The target is a DUF4911 domain-containing protein from Microbacteriaceae.

Target sequence: MTRVFEVLIRGRMSPELSQALGGFTVQARPGGLTSILGPVDDQPRLLGLLGAFDELHIEVISVNPVPAPDPGSPGQGDAGASAPG

Starting antibody Fv, numbered sequentially along each chain: VH: QVQLKESGPDLVQPSQTLSLTCTVSGFSLTSYSVHWVRQPPGKGLEWVGTLLSDGNTYYNSALKSRLSISRDTSKNQVFLKLSSLETEDTAMYYCTRDAKPFIYNYDMAYWGQGTSVTVSS VL: DIQMTQTTSSLSASLGDRVTFSCRASQDIYKNLNWYQQKPDGTVKLLIFYADKLQSGVPSRFSGSGSGTDYSLTIANLEQEDFATYFCQQTETSSLTFGSGTKLEIK

The predicted pose of the binder on its target:
Amino acid sequence: MTRVFEVLIRGRMSPELSQALGGFTVQARPGGLTSILGPVDDQPRLLGLLGAFDELHIEVISVNPVPAPDPGSPGQGDAGASAPG
Amino acid sequence: QVQLKESGPDLVQPSQTLSLTCTVSGFSLTSYSVHWVRQPPGKGLEWVGTLLSDGNTYYNSALKSRLSISRDTSKNQVFLKLSSLETEDTAMYYCTRDAKPFIYNYDMAYWGQGTSVTVSS
Amino acid sequence: DIQMTQTTSSLSASLGDRVTFSCRASQDIYKNLNWYQQKPDGTVKLLIFYADKLQSGVPSRFSGSGSGTDYSLTIANLEQEDFATYFCQQTETSSLTFGSGTKLEIK
Repeated sequence: MTRVFEVLIRGRMSPELSQALGGFTVQARPGGLTSILGPVDDQPRLLGLLGAFDELHIEVISVNPVPAPDPGSPGQGDAGASAPG
Repeated sequence: QVQLKESGPDLVQPSQTLSLTCTVSGFSLTSYSVHWVRQPPGKGLEWVGTLLSDGNTYYNSALKSRLSISRDTSKNQVFLKLSSLETEDTAMYYCTRDAKPFIYNYDMAYWGQGTSVTVSS
Repeated sequence: DIQMTQTTSSLSASLGDRVTFSCRASQDIYKNLNWYQQKPDGTVKLLIFYADKLQSGVPSRFSGSGSGTDYSLTIANLEQEDFATYFCQQTETSSLTFGSGTKLEIK
């Protein structure tokens, strides 16, 4: 049985960082937050993620187990929703 | 170690185009967002625009039709062009950098000393 | 755009006093609120980010608070270098906005 963790961070993720998180589901949240979802059975990747955020001084708000998302429920965020000037 | 320095003309005429340069050191423009902020004499701070680490821009809606922000990453420079100048564009112009790389929090932790621009006939 | 209101344009206080600056947003900004100090020489410094987090190198006599639309900056035990102008700034949207500033003057 695979459980999913949510890592919630403060900040809007750049495209470069989002691409580096291959294998995680990245979703923008209201209030300038980002949700990063990954399976529990990938614990070494989760620990590596948290270590990378710590080295970059990215604030991790929470790490919680969450219900697995329904298939076909892709992240929907406001990241990059603002038009470039 | 991290430094931002604004440069450009100190006196320009109405209807001309202002061209300012922010020269940065101690970080990569491909990792951090840089902002332009201005302050008219005796007034408050006004955000002008943002250059994101990926090269995309956001502009103050009141200035957007006259404003262009760009960069040359190999020269560590960010550029501000403001066309059709008005006397109300007289201000101190600052460039600033976000605190953290790759995350767009807009926490302007590093500021240049500013450059004074007067728009006068 | 989100308007940021600092109703008080100036405050007077003495060394050792405790002062509080107020900032109100036109809508909920979810604590995406920064405070900046501008010295008379024009030097600008980030003090507080995310409403209540102290920026590195900022003295602990500075603190921030608030949520929703109402936010405050407090300086305890005022020192000579604290006489400056204080600006709030919302970062909830990419269309950034500052308050008009509150000048702290020596009484």

All structures and binding effects here come from calculation, not from measurement.

The first variant is L:E92→Y (H: and L: mark the antibody's heavy and light chains; unprefixed residues are the target's). This CDR-L3 glutamate makes a backbone hydrogen bond to R12. The edit is predicted to strengthen binding, and the variant becomes the running best. Tyrosine gives up that bond and packs against G31, while H:I103 trades L17 for R12 and M13. Glycine leaves its backbone exposed, which may suit a flat ring.

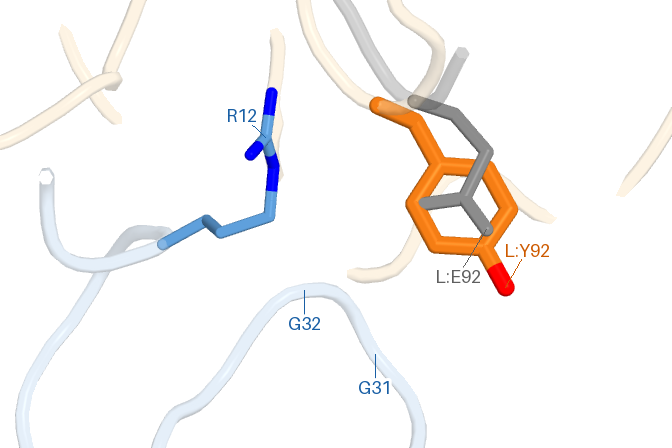
L:E92→Y near R12, G31 and G32, with the old side chain gray, the new one orange and target residues blue. Each close-up shows one of several predicted models, with close polar atoms joined by dashes; the discussion ignores those that don't recur across predictions.

H:S53→H alters a CDR-H2 serine that only grazes S14. The calculation strongly disfavors it and finds no reliable way to seat the antibody. A bulky ring may not fit here, though there are no contacts to confirm that.

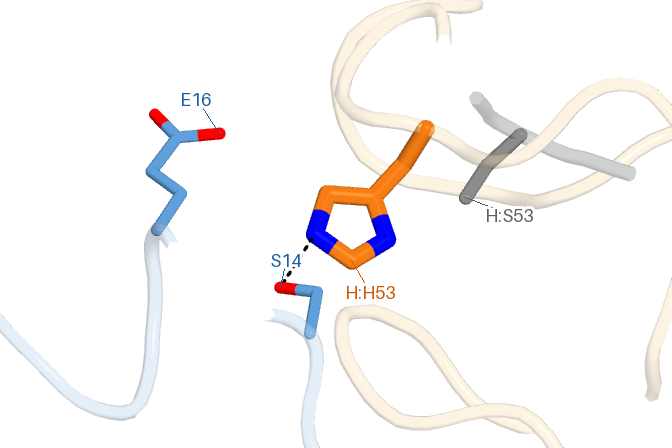
H:S53→H with S14 and E16.

Next door, H:D54→V replaces an aspartate resting against P15. Predicted binding weakens sharply, and again no convincing complex forms. The lone proline contact doesn't explain so large a loss; aspartate may help shape its own loop.

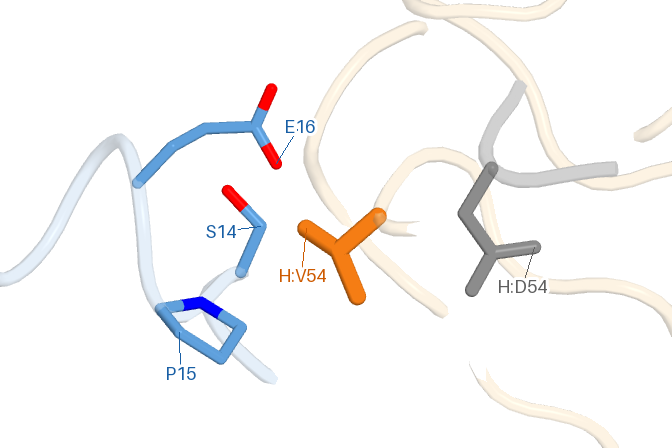
H:D54→V alongside S14, P15 and E16.

In CDR-H3, H:D107→N changes the aspartate that forms a salt bridge with R10. This variant is heavily disfavored by the calculation, which cannot place it with confidence. Asparagine keeps nearly the same shape, so the missing negative charge is the likely cause.

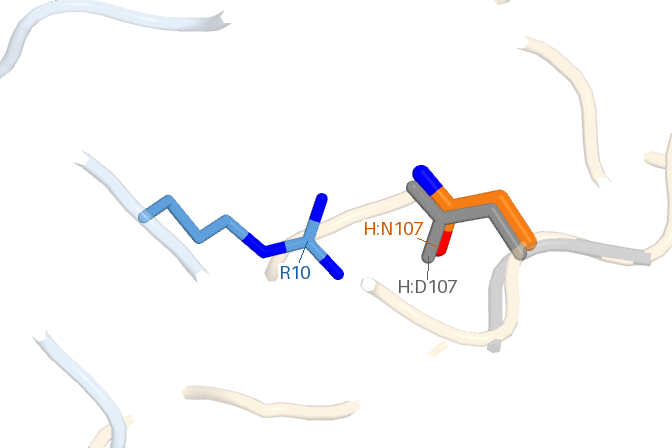
H:D107→N near R10, with the variant laid onto the earlier design's pose.

H:I103→L rearranges a side chain that lies against G11, R12, M13 and I58. The swap is predicted to weaken binding. Leucine keeps M13 and I58 and reaches L17, but leaves G11 and R12. Although L:T91 and L:Y92 gain backbone hydrogen bonds to R12, isoleucine's branching close to the backbone seems to fit better.

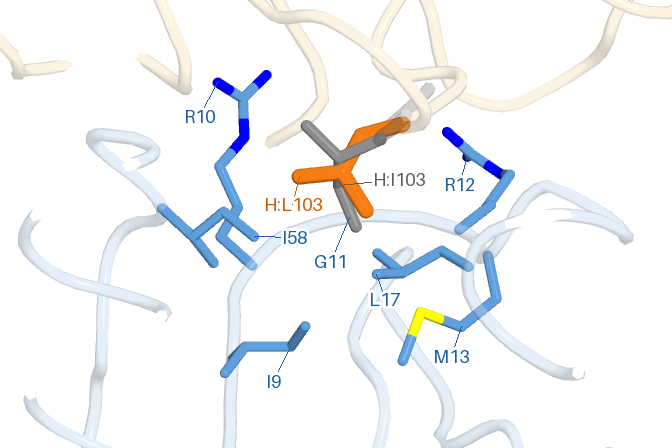
H:I103→L among I9 through M13, L17 and I58.

H:F102→Y adds a hydroxyl to a ring touching E16, L17 and L56, on a residue whose backbone hydrogen-bonds to S14. The calculation disfavors it. The S14 bonds and the L17 contact survive, but E16 and L56 slip away, perhaps because the ring shifts to keep its polar tip off the leucines.

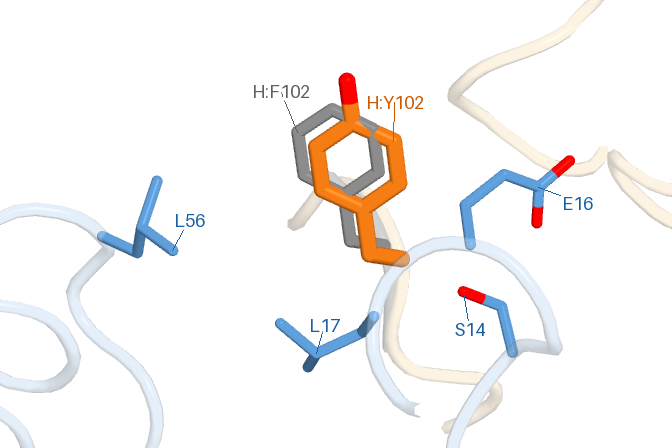
H:F102→Y with S14, E16, L17 and L56.

H:K100→I replaces a lysine that leans on H57. This edit is favored by the calculation and joins L:Y92 in the running best. Isoleucine touches both H57 and I58, suggesting that this spot rewards nonpolar surface more than charge. Elsewhere, H:Y106 gains a hydrogen bond to R12, while H:F102 loses E16 and H:I103 loses R12.

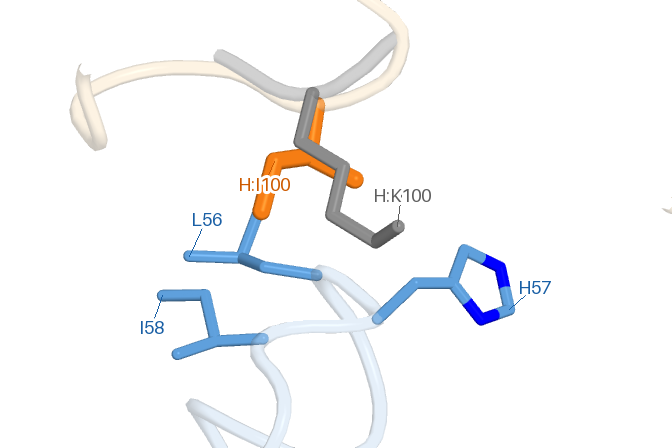
H:K100→I beside L56, H57 and I58.

H:D107→Q puts a longer amide in place of R10's salt-bridge partner. It is predicted to weaken binding greatly. Glutamine finds no lasting contact with the target, H:N105 lets go of R10 and G11, and H:I100 loses I58. A new hydrogen bond from L:Y50 to R10 does not compensate. With amides of both lengths faring badly, the charge looks important.

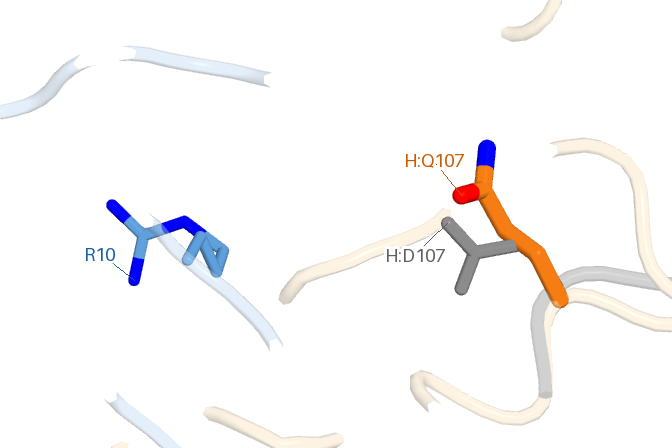
H:D107→Q and the target's R10.

H:N105→Q lengthens a residue that packs against R10 and hydrogen-bonds to the G11 backbone. Predicted binding strengthens, so the edit is carried forward in the running best. Glutamine still packs against R10 and now hydrogen-bonds to both its backbone and its side chain; the extra methylene probably supplies the reach. H:I103 also picks up I9, while H:Y106 loses its bond to R12.

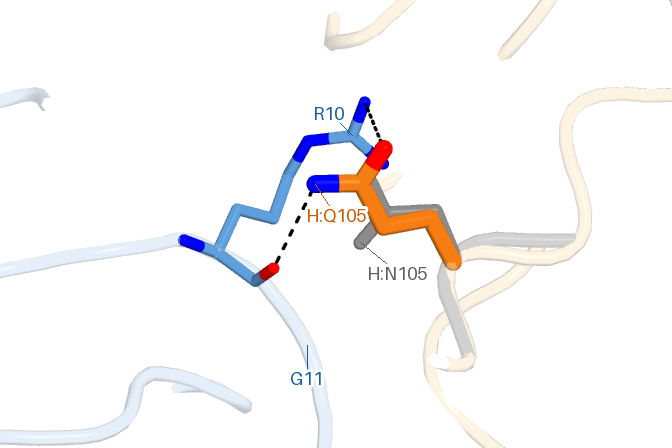
H:N105→Q near R10 and G11, with the old binder laid onto the new pose.

H:Q105→L then exchanges that amide, bonded twice to R10, for a hydrocarbon of similar size. The calculation strongly disfavors the variant. Leucine sits against R10 and G11 but cannot hydrogen-bond through its side chain, and H:I103 loses I9. Filling the space is apparently not enough, as both amides do better.

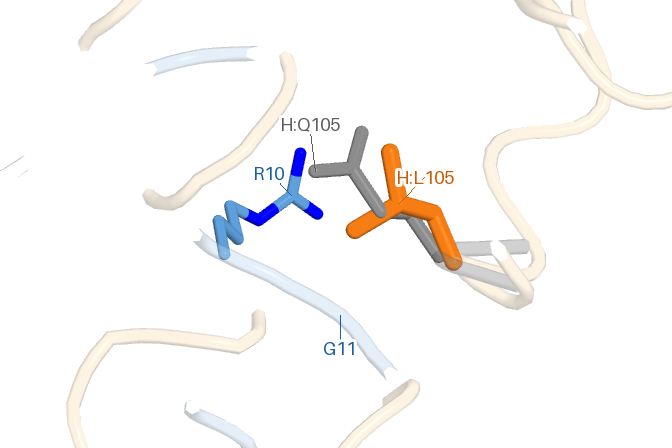
H:Q105→L with R10 and G11.

In CDR-L2, L:Y50→Q changes a tyrosine that lies against R10. The edit is predicted to weaken binding, even though glutamine keeps the contact and adds a hydrogen bond to R10. An aromatic face is a good partner for arginine's flat, charged end, and may be worth more than that bond.

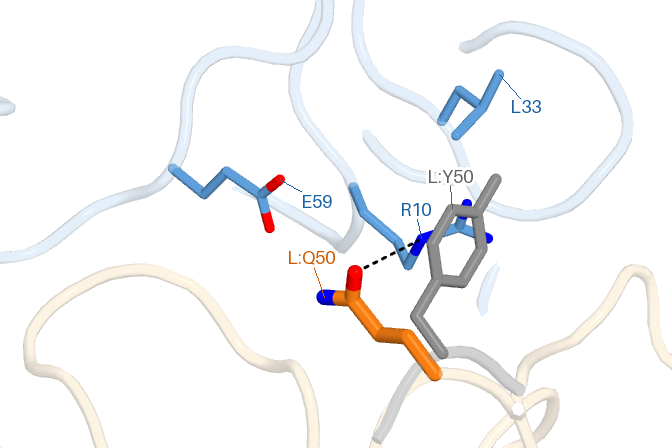
L:Y50→Q near R10, L33 and E59.

H:Y104→L replaces a tyrosine that packs against R12 and S14 and pairs backbone to backbone with R12. Predicted binding falls steeply, and no trustworthy pose emerges. Leucine could in principle make the same backbone bond, so the ring probably matters, whether for packing or for holding the loop in shape.

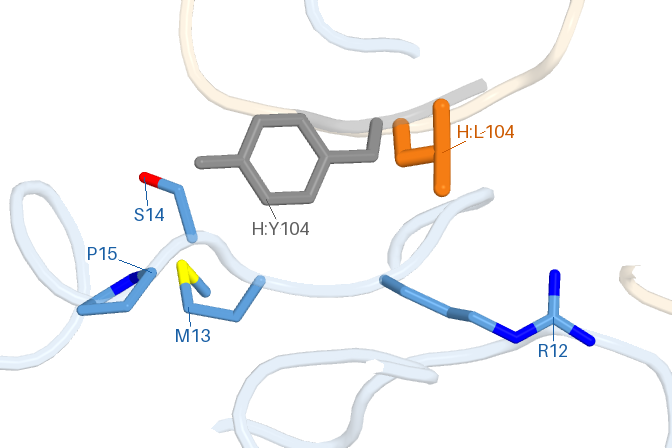
H:Y104→L along R12, M13, S14 and P15.

L:S94→D puts a charge on a CDR-L3 residue that just brushes P84 and G85. The calculation is about indifferent, and the edit is not kept. Aspartate forms a salt bridge with R12, and H:Y106 regains its hydrogen bond there. The cost of stripping water from the charges may cancel the gain.

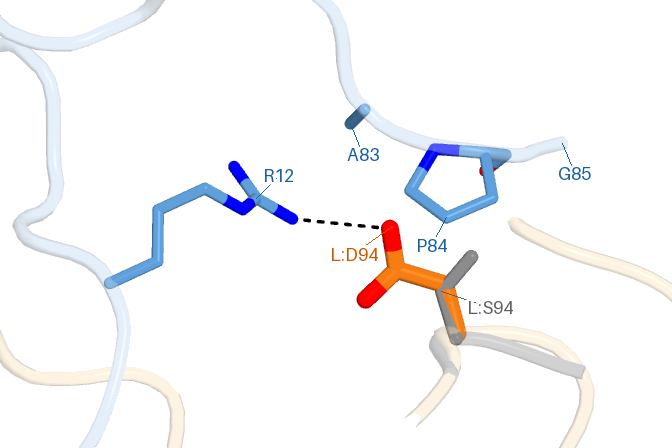
L:S94→D with R12, A83, P84 and G85.

L:T93→S trims a methyl from a threonine in faint contact with A83 and P84. Predicted binding is essentially unchanged, and the running best stands. Serine makes no stable contact, so that light touch on the target's tail probably contributes little.

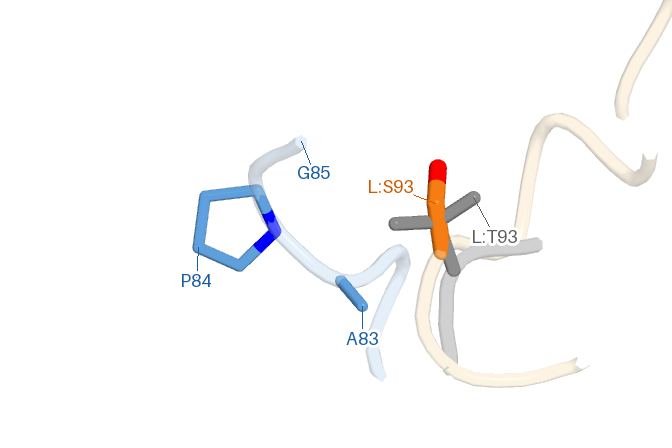
L:T93→S near A83, P84 and G85.

H:Y59→N alters a CDR-H2 residue with no consistent hold on the target. The variant is neither favored nor disfavored by the calculation, and is set aside. Asparagine also stays out of contact, as expected for a position outside the interface.

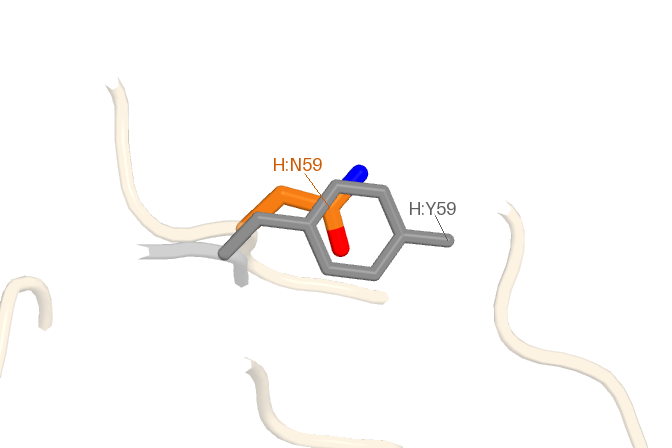
H:Y59→N, with no target residue close enough to be drawn.

H:I103→H places a polar ring where isoleucine now touches I9, G11, M13, L17 and I58. It is predicted to weaken binding substantially. Histidine contacts everything from I9 to M13, plus I58, and hydrogen-bonds to the backbones of R10 and R12. But it loses L17, H:F102 loses L56, and H:Q105 trades its two R10 bonds for one made through its own backbone. The ring seems to suit this greasy patch poorly and to unsettle its neighbors.

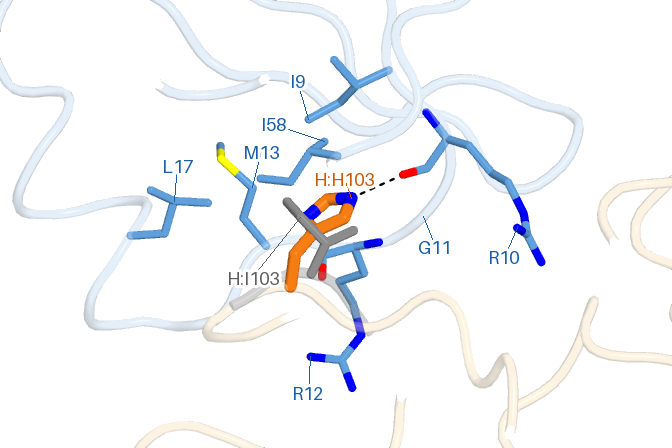
H:I103→H among I9 through M13, L17 and I58.

The best design overall carries L:E92→Y, H:K100→I and H:N105→Q. It has a confidently modelled interface and is strongly favored over the start by the calculation.

Final sequence: VH: QVQLKESGPDLVQPSQTLSLTCTVSGFSLTSYSVHWVRQPPGKGLEWVGTLLSDGNTYYNSALKSRLSISRDTSKNQVFLKLSSLETEDTAMYYCTRDAIPFIYQYDMAYWGQGTSVTVSS VL: DIQMTQTTSSLSASLGDRVTFSCRASQDIYKNLNWYQQKPDGTVKLLIFYADKLQSGVPSRFSGSGSGTDYSLTIANLEQEDFATYFCQQTYTSSLTFGSGTKLEIK

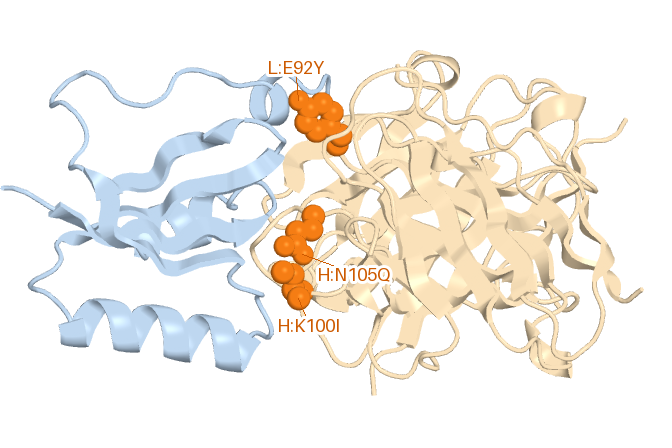
The whole final complex, with the target pale blue, the binder pale orange and side chains that differ from the start as orange spheres.

The predictions favor a binder whose CDR-H3 runs along R10 to S14, with backbone hydrogen bonds from H:F102 to S14 and from H:Y104 to R12. Around R10 they favor a negative charge at H:107, a long amide at H:105 and an aromatic ring at L:50. The patch formed by I9, M13, L17, L56, H57 and I58 is best met by nonpolar side chains: isoleucine at H:100 and H:103, and phenylalanine at H:102. Tyrosine suits H:104, against R12 and S14, and L:92, against G31 and G32.

The predictions argue against neutralizing H:D107, stripping the amide from H:105, adding polar groups at H:102 or H:103, or putting leucine at H:103 or H:104. H:S53 and H:D54 are safest left alone, though each was tested with only one replacement, while the edits tried at L:93, L:94 and H:59 make little difference. An extra hydrogen bond or salt bridge is no guarantee of stronger predicted binding, especially when it costs an existing fit.